# Editing a minibinder against a Tylenchina bHLH protein

The target is a bHLH domain-containing protein from Tylenchina, possibly just one domain of it.

Target sequence: MNSSERKKQTHLRCERQRREAINSGYSELKDLLPASASFTGCKTTNAAILFRAADYVKSLDSSIEKNEEELSKLQTQFAALEMILQQYENFSFDSQTSSVIQLKMLQNFLDKCFESFLANVDVSNYKSLTNSLLMWIERIDFQNMSDALLMPVYKQMK

Starting binder, 94 residues: NYSIDQASFIVGGLQFKINLKQGLIEINQKRLKELEEEGDPAFEKEIEDVKELIKKAKKLKKRSEKRKERWEEILEELEEEYAAENGGSDEESN

Backbone model:
């Protein structure tokens, strides 16, 4: 075996190892893709694997962004409702001021408040929350509410 | 015409509005401080928006406070009228 042939065999062996490493990488990437990333047909090319992997990474980024937005909205909604509940407790009478009529008015207020909150308060971000909640609070008409709720409460207490 | 129970409920409801508006002011003041400490120019618009929301909430809180003061006066008048009627004519004679 001459020097030229040894040099060629070394070259071929290194090139084979490089190709095998690359193909192993593609196989690992393919195995990480979900079954829903369809590889239709009887043959999957390395280009198809890369294309599907890029799409999957973009899909994961989009899903993370959506989940973070939803978590933020839910946390904001929970904080707003918790604040309202705390003020309802402070609105509640101490042991020396309560009448059954006032307790009934407060109970009816709380029931209607929750429905009105869900319909009118925008929890998308801090700006939308604060503005919509301020407007919602302003629209609560305790004067009109006392008129409508008081008559049924008096009748019930007979 | 309003009863003592109705006026008391309205006063309590206005205090509820005042407290919620104060809570919103405090939350947004905390948010404002966090944005200003970040120091990122990208937040300059959000900082201005939060400042405007705080100003609006303070204005609406003051409006509720003035309305509550008016209803507290009405409640006091109704309580005085009730006391005069139930204190009997003997107290009026004195």
């Amino acid at each position: 075996m001459n020097s030229s042939e040894r040099k060629k065999q070394t070259h071929l062996r290194c090139e084979r190892q490089r190709r095998e490493a690359i193909n192993s990488g593609y196989s690992e990437l393919k195995d990480l893709l979900p079954a829903s990333a369809s590889f239709t047909g009887c043959k999957t090319t390395n280009a198809a694997i890369l294309f599907r992997a890029a799409d999957y990474v973009k899909s994961l980024d989009s899903s993370i962004e959506k989940n973070e937005e939803e978590l933020s909205k839910l946390q904001t909604q929970f904080a707003a409702l918790e604040m309202i509940l705390q003020q309802y407790e402070n609105f509640s009478f101490d042991s020396q001021t309560s009448s059954v009529i006032q307790l009934k008015m407060l109970q009816n207020f709380l029931d209607k408040c929750f429905e009105s909150f869900l319909a009118n308060v925008d929890v998308s971000n801090y700006k939308s929350l604060t503005n919509s909640l301020l407007m919602w609070i302003e629209r609560i008409d305790f004067q009109n509410m006392s008129d409508a709720l008081l008559m049924p409460v008096y009748k019930q207490m007979k | 015409n309003y009863s003592i129970d109705q006026a008391s409920f309205i006063v309590g409801g206005l205090q509820f509005k005042i407290n919620l508006k104060q809570g919103l002011i405090e939350i947004n003041q905390k948010r404002l401080k966090e944005l200003e400490e970040e120091g990122d120019p990208a937040f300059e618009k959000e900082i201005e928006d939060v400042k405007e929301l705080i100003k609006k909430a303070k204005k609406l809180k003051k409006r509720s406070e003035k309305r509550k003061e008016r209803w507290e006066e009405i409640l006091e008048e109704l309580e005085e009228e009730y006391a005069a009627e139930n204190g009997g004519s003997d107290e009026e004679s004195n």

The site is mostly helical and mixes nonpolar target residues, such as Phe91, Phe109, Leu134 and Phe142, with polar ones, such as Gln87, Lys127 and Glu138. The binder lays its first helix along this surface, and its second helix adds contacts mainly around target Lys127 to Glu138.

All structures and outcomes here come from computation rather than measurement, and real binding may differ. Each design edits the parent, meaning the best binder so far.

## 1. Phe16Ile, Lys17Thr and Lys21Tyr

This variant is predicted to perform far worse than the parent. No reliable pose emerges. In the parent's first helix, Phe16 sits among target Gln87, Tyr88, Phe109 and Phe142, Lys17 hydrogen-bonds to the target backbone, and Lys21 forms a salt bridge with target Glu138. Any of these replacements could be responsible.

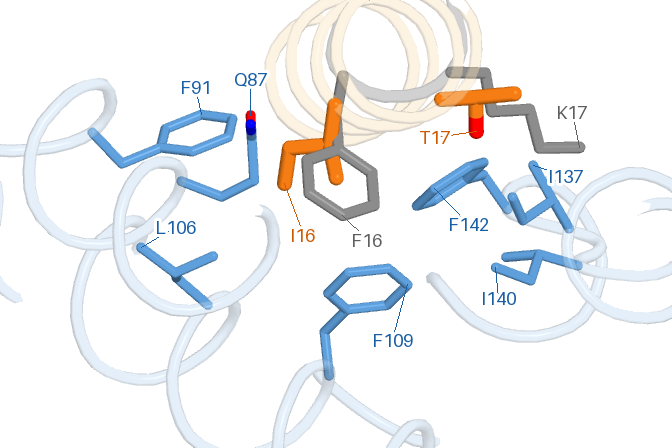
Phe16Ile and Lys17Thr with target Gln87, Phe109 and Phe142, showing old side chains in gray, new ones in orange and target residues in blue. Only one of the repeated predictions is pictured each time, with dashes for its possible hydrogen bonds; the text goes by what most predictions agree on, which may be fewer bonds.

## 2. Tyr2Phe

Introduced into the parent, Tyr2Phe produces no net change in predicted binding. Removing the hydroxyl near the binder's N-terminus ends a hydrogen bond to target Gln143, and the ring settles against target Leu150, Met151 and Tyr154. The exchange seems roughly even, and the parent stays.

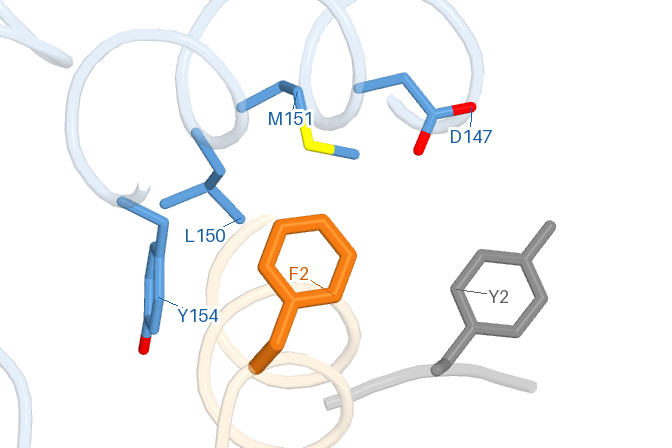
Tyr2Phe with target Leu150, Met151 and Tyr154, the old binder overlaid on the new pose.

## 3. Phe16Met, Leu24Phe and Ile27Val

The variant is expected to associate less readily than the parent. Binder Met16 keeps target Gln87 and Phe109 but loses Tyr88 and Phe142. Further along the first helix, Phe24 trades target Met83 for Thr130, and Val27 makes no lasting contact. Losing the ring at 16 may matter, though this design cannot isolate it.

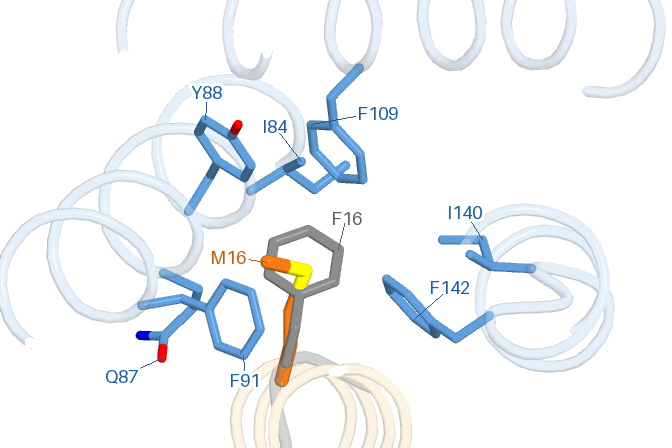
Phe16Met with target Gln87, Tyr88, Phe109 and Phe142.

## 4. Asp49Glu

In the model, this variant performs on par with the parent, which is retained. Either acid at this second-helix position forms a salt bridge with target Lys127, so the extra methylene appears to add little.

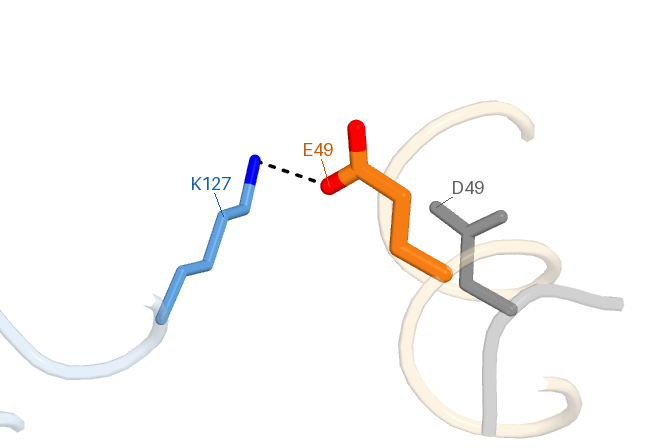
Asp49Glu with target Lys127.

## 5. Asp5Glu and Phe16Tyr

Together these edits leave predicted binding about unchanged, and neither is kept. Binder Glu5 engages target Gln102, which Asp5 only grazed. Binder Tyr16 preserves the ring's contacts, adds target Phe91 and hydrogen-bonds to the backbone of target Ile84. Extra contacts evidently need not bring a gain.

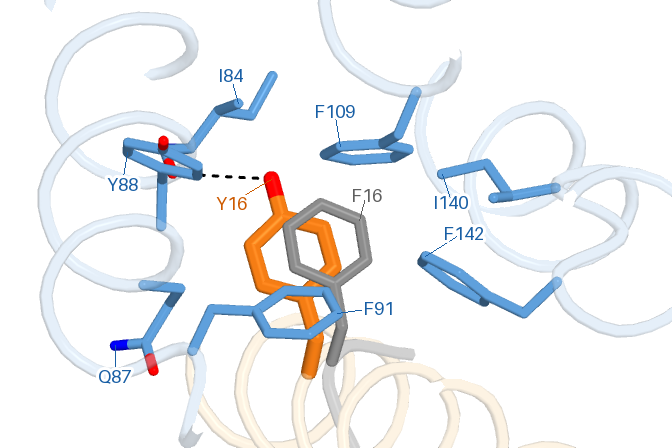
Phe16Tyr with target Ile84, Tyr88, Phe91 and Phe109.

## 6. Phe9Leu, Leu20Lys and Leu53Pro

This variant is predicted to associate far less readily than the parent. The model cannot place it with confidence. The edits remove a ring from beside target Phe91 and Met105, put a charge where leucine met target Ile84 and Ile137, and introduce helix-disrupting proline into the second helix. Each is a plausible cause.

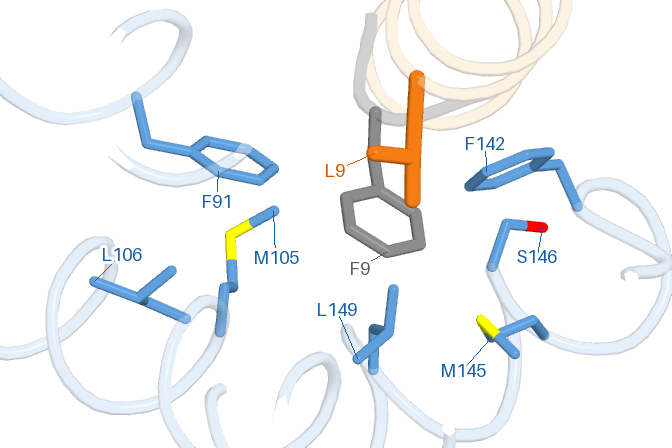
Phe9Leu with target Phe91, Met105 and Phe142.

## 7. Gly13Ala, Phe16Gln and Asn28Gln

Against the target, this variant is computed to perform far worse than the parent. Again there is no dependable pose. Binder Gly13 lay close to target Phe91 and Phe142, and binder Asn28 hydrogen-bonded to target Thr130. Polar glutamine may suit the aromatic surroundings of binder position 16 poorly, but its effect is not separable.

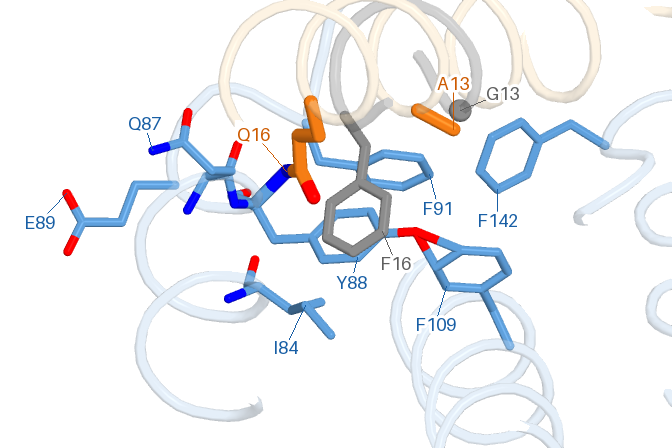
Phe16Gln and Gly13Ala with target Tyr88, Phe91, Phe109 and Phe142.

## 8. Leu14Phe and Leu53Phe

These edits produce a gain in predicted binding, and the variant becomes the parent. On the second helix, Phe53 keeps target Thr130 and Asn131 while exchanging Lys127 for Leu134, a natural partner for a nonpolar ring. Binder position 14 only brushes target Phe142 before and after. The contacts point toward Phe53, but neither edit is tested alone.

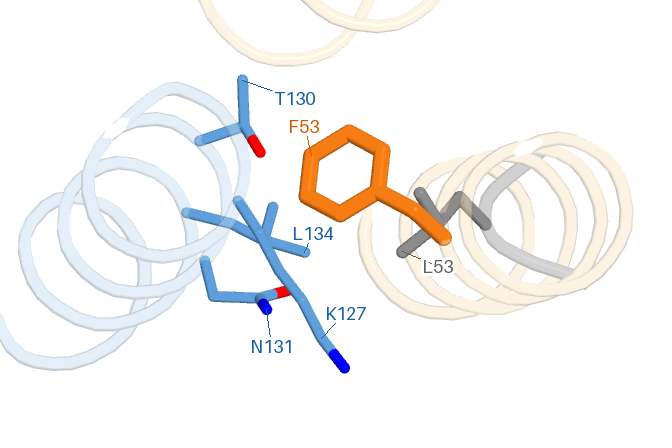
Leu53Phe with target Lys127, Thr130, Asn131 and Leu134.

## 9. Lys17Tyr

The variant is expected to associate far less readily than the parent. This edit alone leaves no credible pose. Binder Lys17 rests its carbon chain against target Ile137, Ile140 and Phe142 and hydrogen-bonds to the backbone of target Glu138 and Ile140. A rigid ring probably cannot reproduce that slender reach and charged tip.

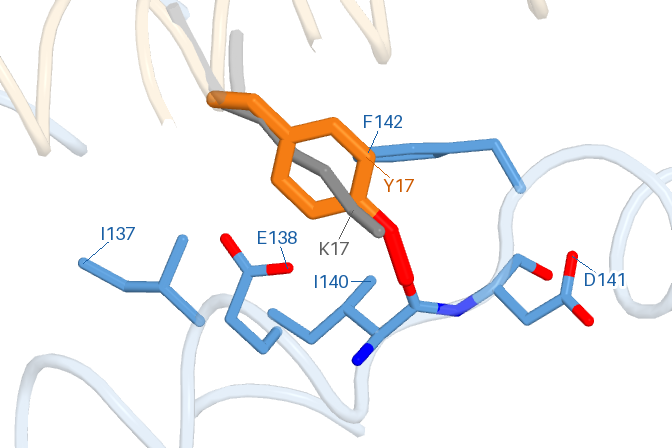
Lys17Tyr with target Ile137, Glu138, Ile140 and Phe142.

## 10. Lys21Trp and Leu24Arg

Predicted performance falls far below the parent's. No trustworthy complex results. Tryptophan cannot keep binder Lys21's salt bridge to target Glu138, while arginine puts charge where binder Leu24 met target Met83, Leu133 and Leu134. Either mismatch might suffice.

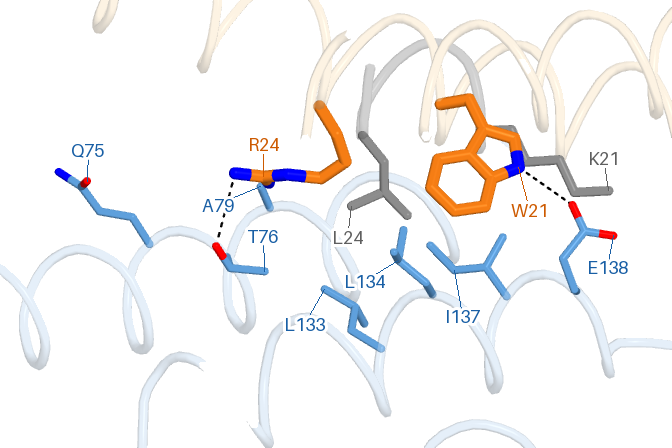
Lys21Trp and Leu24Arg with target Leu133, Leu134 and Glu138.

## 11. Asp5Leu, Gly13Met and Ala57Val

In the parent, these edits produce a loss in modelled binding. Binder Leu5 trades a hydrogen bond to target Gln102 for contact with Ile101 and Met105, while binder Val57 stays on target Leu134. Binder Met13 reaches target Phe91, Phe109 and Phe142, but binder Phe9 loses Phe142 and binder Lys17 loses its bond to the Glu138 backbone. Methionine may be crowding its neighbours.

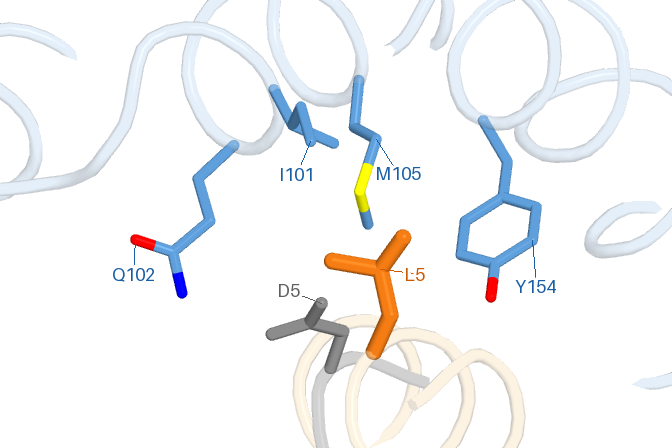
Asp5Leu with target Ile101, Gln102 and Met105.

## 12. Phe16Glu

This variant is predicted to associate less readily than the parent. Binder Glu16 still touches target Gln87 and Phe91 but loses Phe109 and Phe142. As a lone edit, it supports the inference that this aromatic pocket prefers a ring to a smaller, charged group.

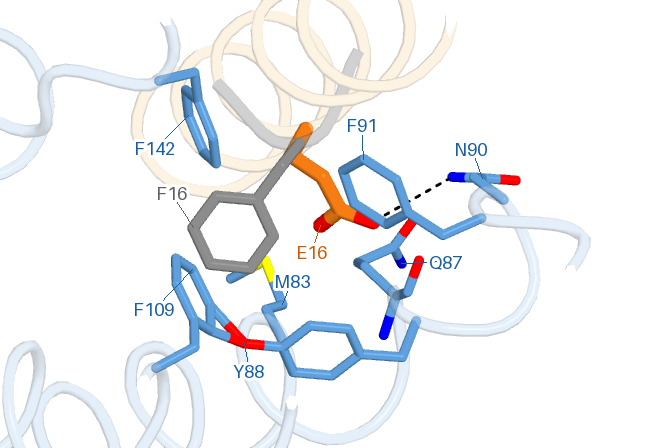
Phe16Glu with target Gln87, Phe91, Phe109 and Phe142.

## 13. Asp5Thr, Gly12Ala and Ala57Met

The variant is predicted to perform better than the parent and replaces it. Binder Thr5 leaves target Gln102 to meet Thr97, Met105 and Leu150 and hydrogen-bond to Tyr154, suiting its mixed polar and nonpolar character. Binder Ala12 sets a methyl against target Phe91 and Phe93, and may also steady the helix. Binder Met57 remains on target Leu134. The gain belongs to the set, and comes despite binder Asp49 losing its salt bridge.

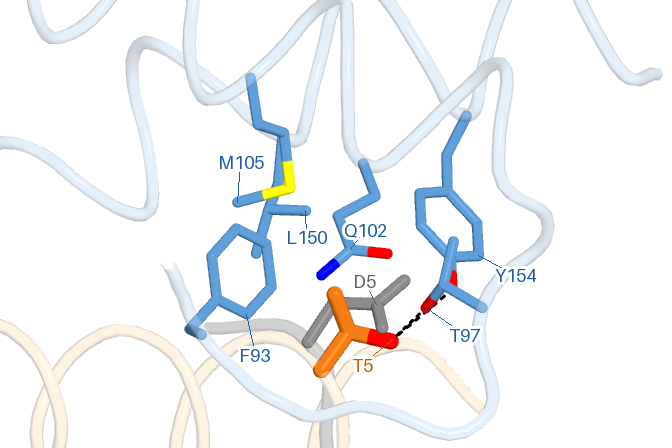
Asp5Thr with target Thr97, Met105, Leu150 and Tyr154.

## 14. Ser8Val, Ala12His and Glu79Tyr

These edits produce a loss in expected binding. Binder Val8 lacks the hydroxyl that bonded to the backbone of target Asp94, and binder His12 keeps target Phe91 but loses Phe93. Tyr79, on the second helix, finds no steady partner. A looser hold on this target loop is a plausible explanation.

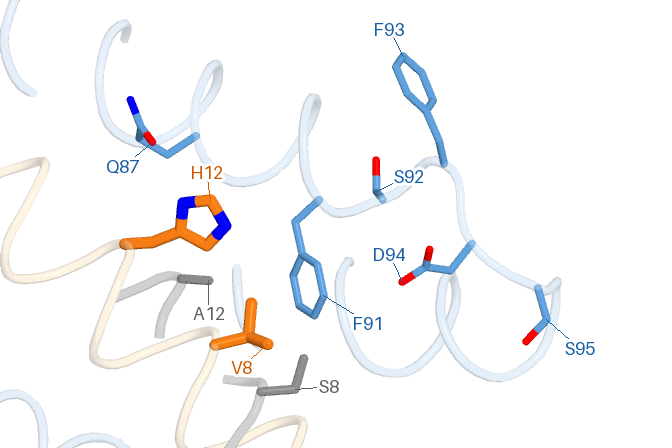
Ala12His and Ser8Val with target Phe91, Phe93 and Asp94.

## 15. Lys17Ile and Ile27Ala

The model has this variant associating less readily than the parent. Binder Ile17 retains lysine's nonpolar contacts but cannot supply its hydrogen bonds to the target backbone. Binder Ala27 loses the contacts isoleucine now makes with target Ala79, Ala80 and Met83. Both losses may contribute.

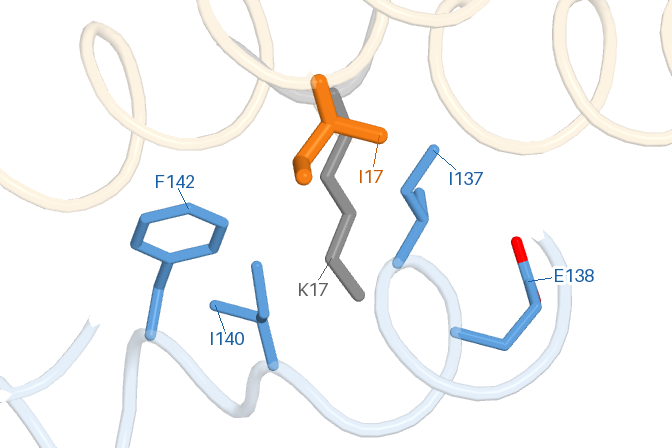
Lys17Ile with target Ile137, Ile140 and Phe142.

## 16. Phe9Leu

On its own, this edit is predicted to perform worse than the parent. Binder Leu9 keeps target Met105 and Ser146 and gains Leu150, but loses Phe91, Phe93, Phe109, Phe142 and Leu149. Being nonpolar seems insufficient here: spanning these aromatic residues probably takes a broad ring.

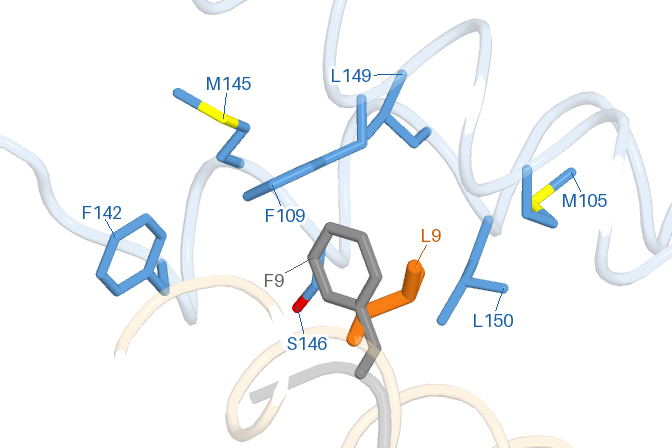
Phe9Leu with target Met105, Phe109, Phe142 and Leu150.

## 17. Phe16Trp

This edit produces no net change in computed binding, so the parent stands. Binder Trp16 keeps phenylalanine's contacts, extends to target Cys113, Trp136, Ile140 and Phe142, and hydrogen-bonds to the backbone of target Gln87. The pocket apparently accepts a larger ring, but the contacts do not explain why nothing is gained.

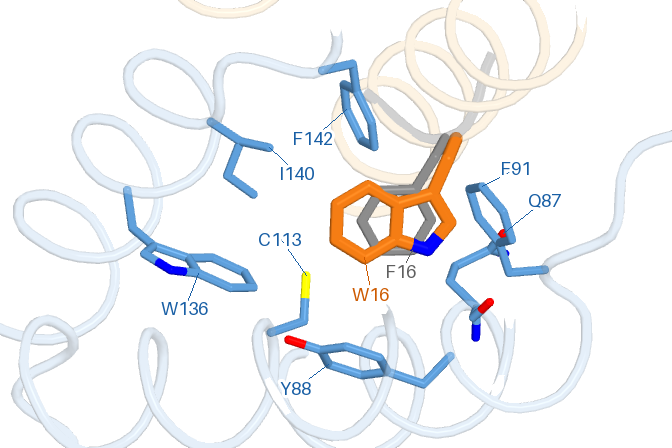
Phe16Trp with target Gln87, Cys113, Trp136 and Phe142.

## 18. Gly23Met

The variant is expected to associate more readily than the parent, and the edit is kept. Binder Gly23 hardly reached target Met83, whereas methionine lies against both Met83 and Gln87. It probably fills empty space, and it also favors a helix more than glycine does.

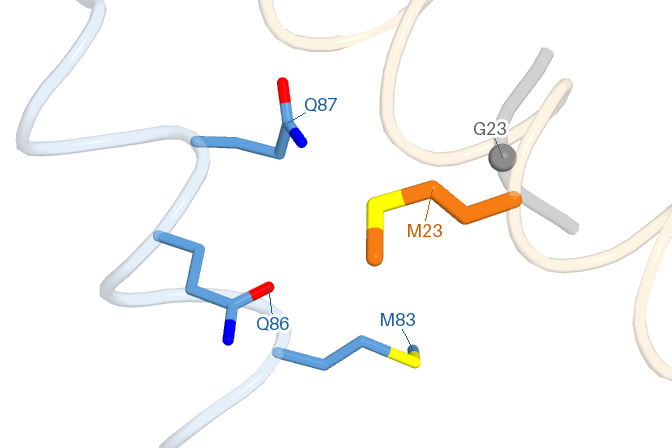
Gly23Met with target Met83, Gln86 and Gln87.

## What this target wants from a binder

Design 18 is the best overall, with a confidently modelled interface and predicted binding far better than the start. It carries Asp5Thr, Gly12Ala, Leu14Phe, Gly23Met, Leu53Phe and Ala57Met.

Final binder: NYSITQASFIVAGFQFKINLKQMLIEINQKRLKELEEEGDPAFEKEIEDVKEFIKKMKKLKKRSEKRKERWEEILEELEEEYAAENGGSDEESN

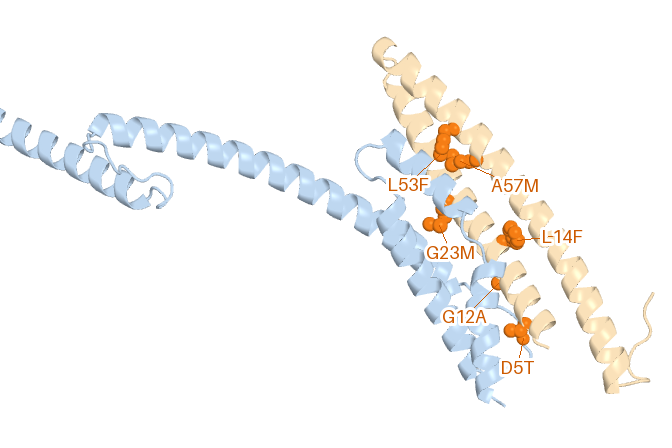
The final complex, with the target pale blue, the binder pale orange and side chains that differ from the start as orange spheres.

The predictions favor an interface carried by the binder's first helix. Position 9 wants phenylalanine and position 16 an aromatic ring, both facing the target's cluster around Phe91 and Phe109. Position 17 wants lysine to reach the target backbone from Ile137 to Ile140, and position 23 benefits from methionine against target Met83 and Gln87.

Evidence from grouped edits is less certain. It favors binder Thr5, Ser8 and Ala12 near the target's loop, Leu20 and Leu24 on nonpolar surface, Lys21 opposite target Glu138, and Phe53 and Met57 over target Leu134.

The predictions argue against leucine at binder position 9, glutamate at 16 and tyrosine at 17. More tentatively, avoid other non-aromatic residues at 16, bulk at 12 or 13, charge at 20 or 24, and proline within the second helix.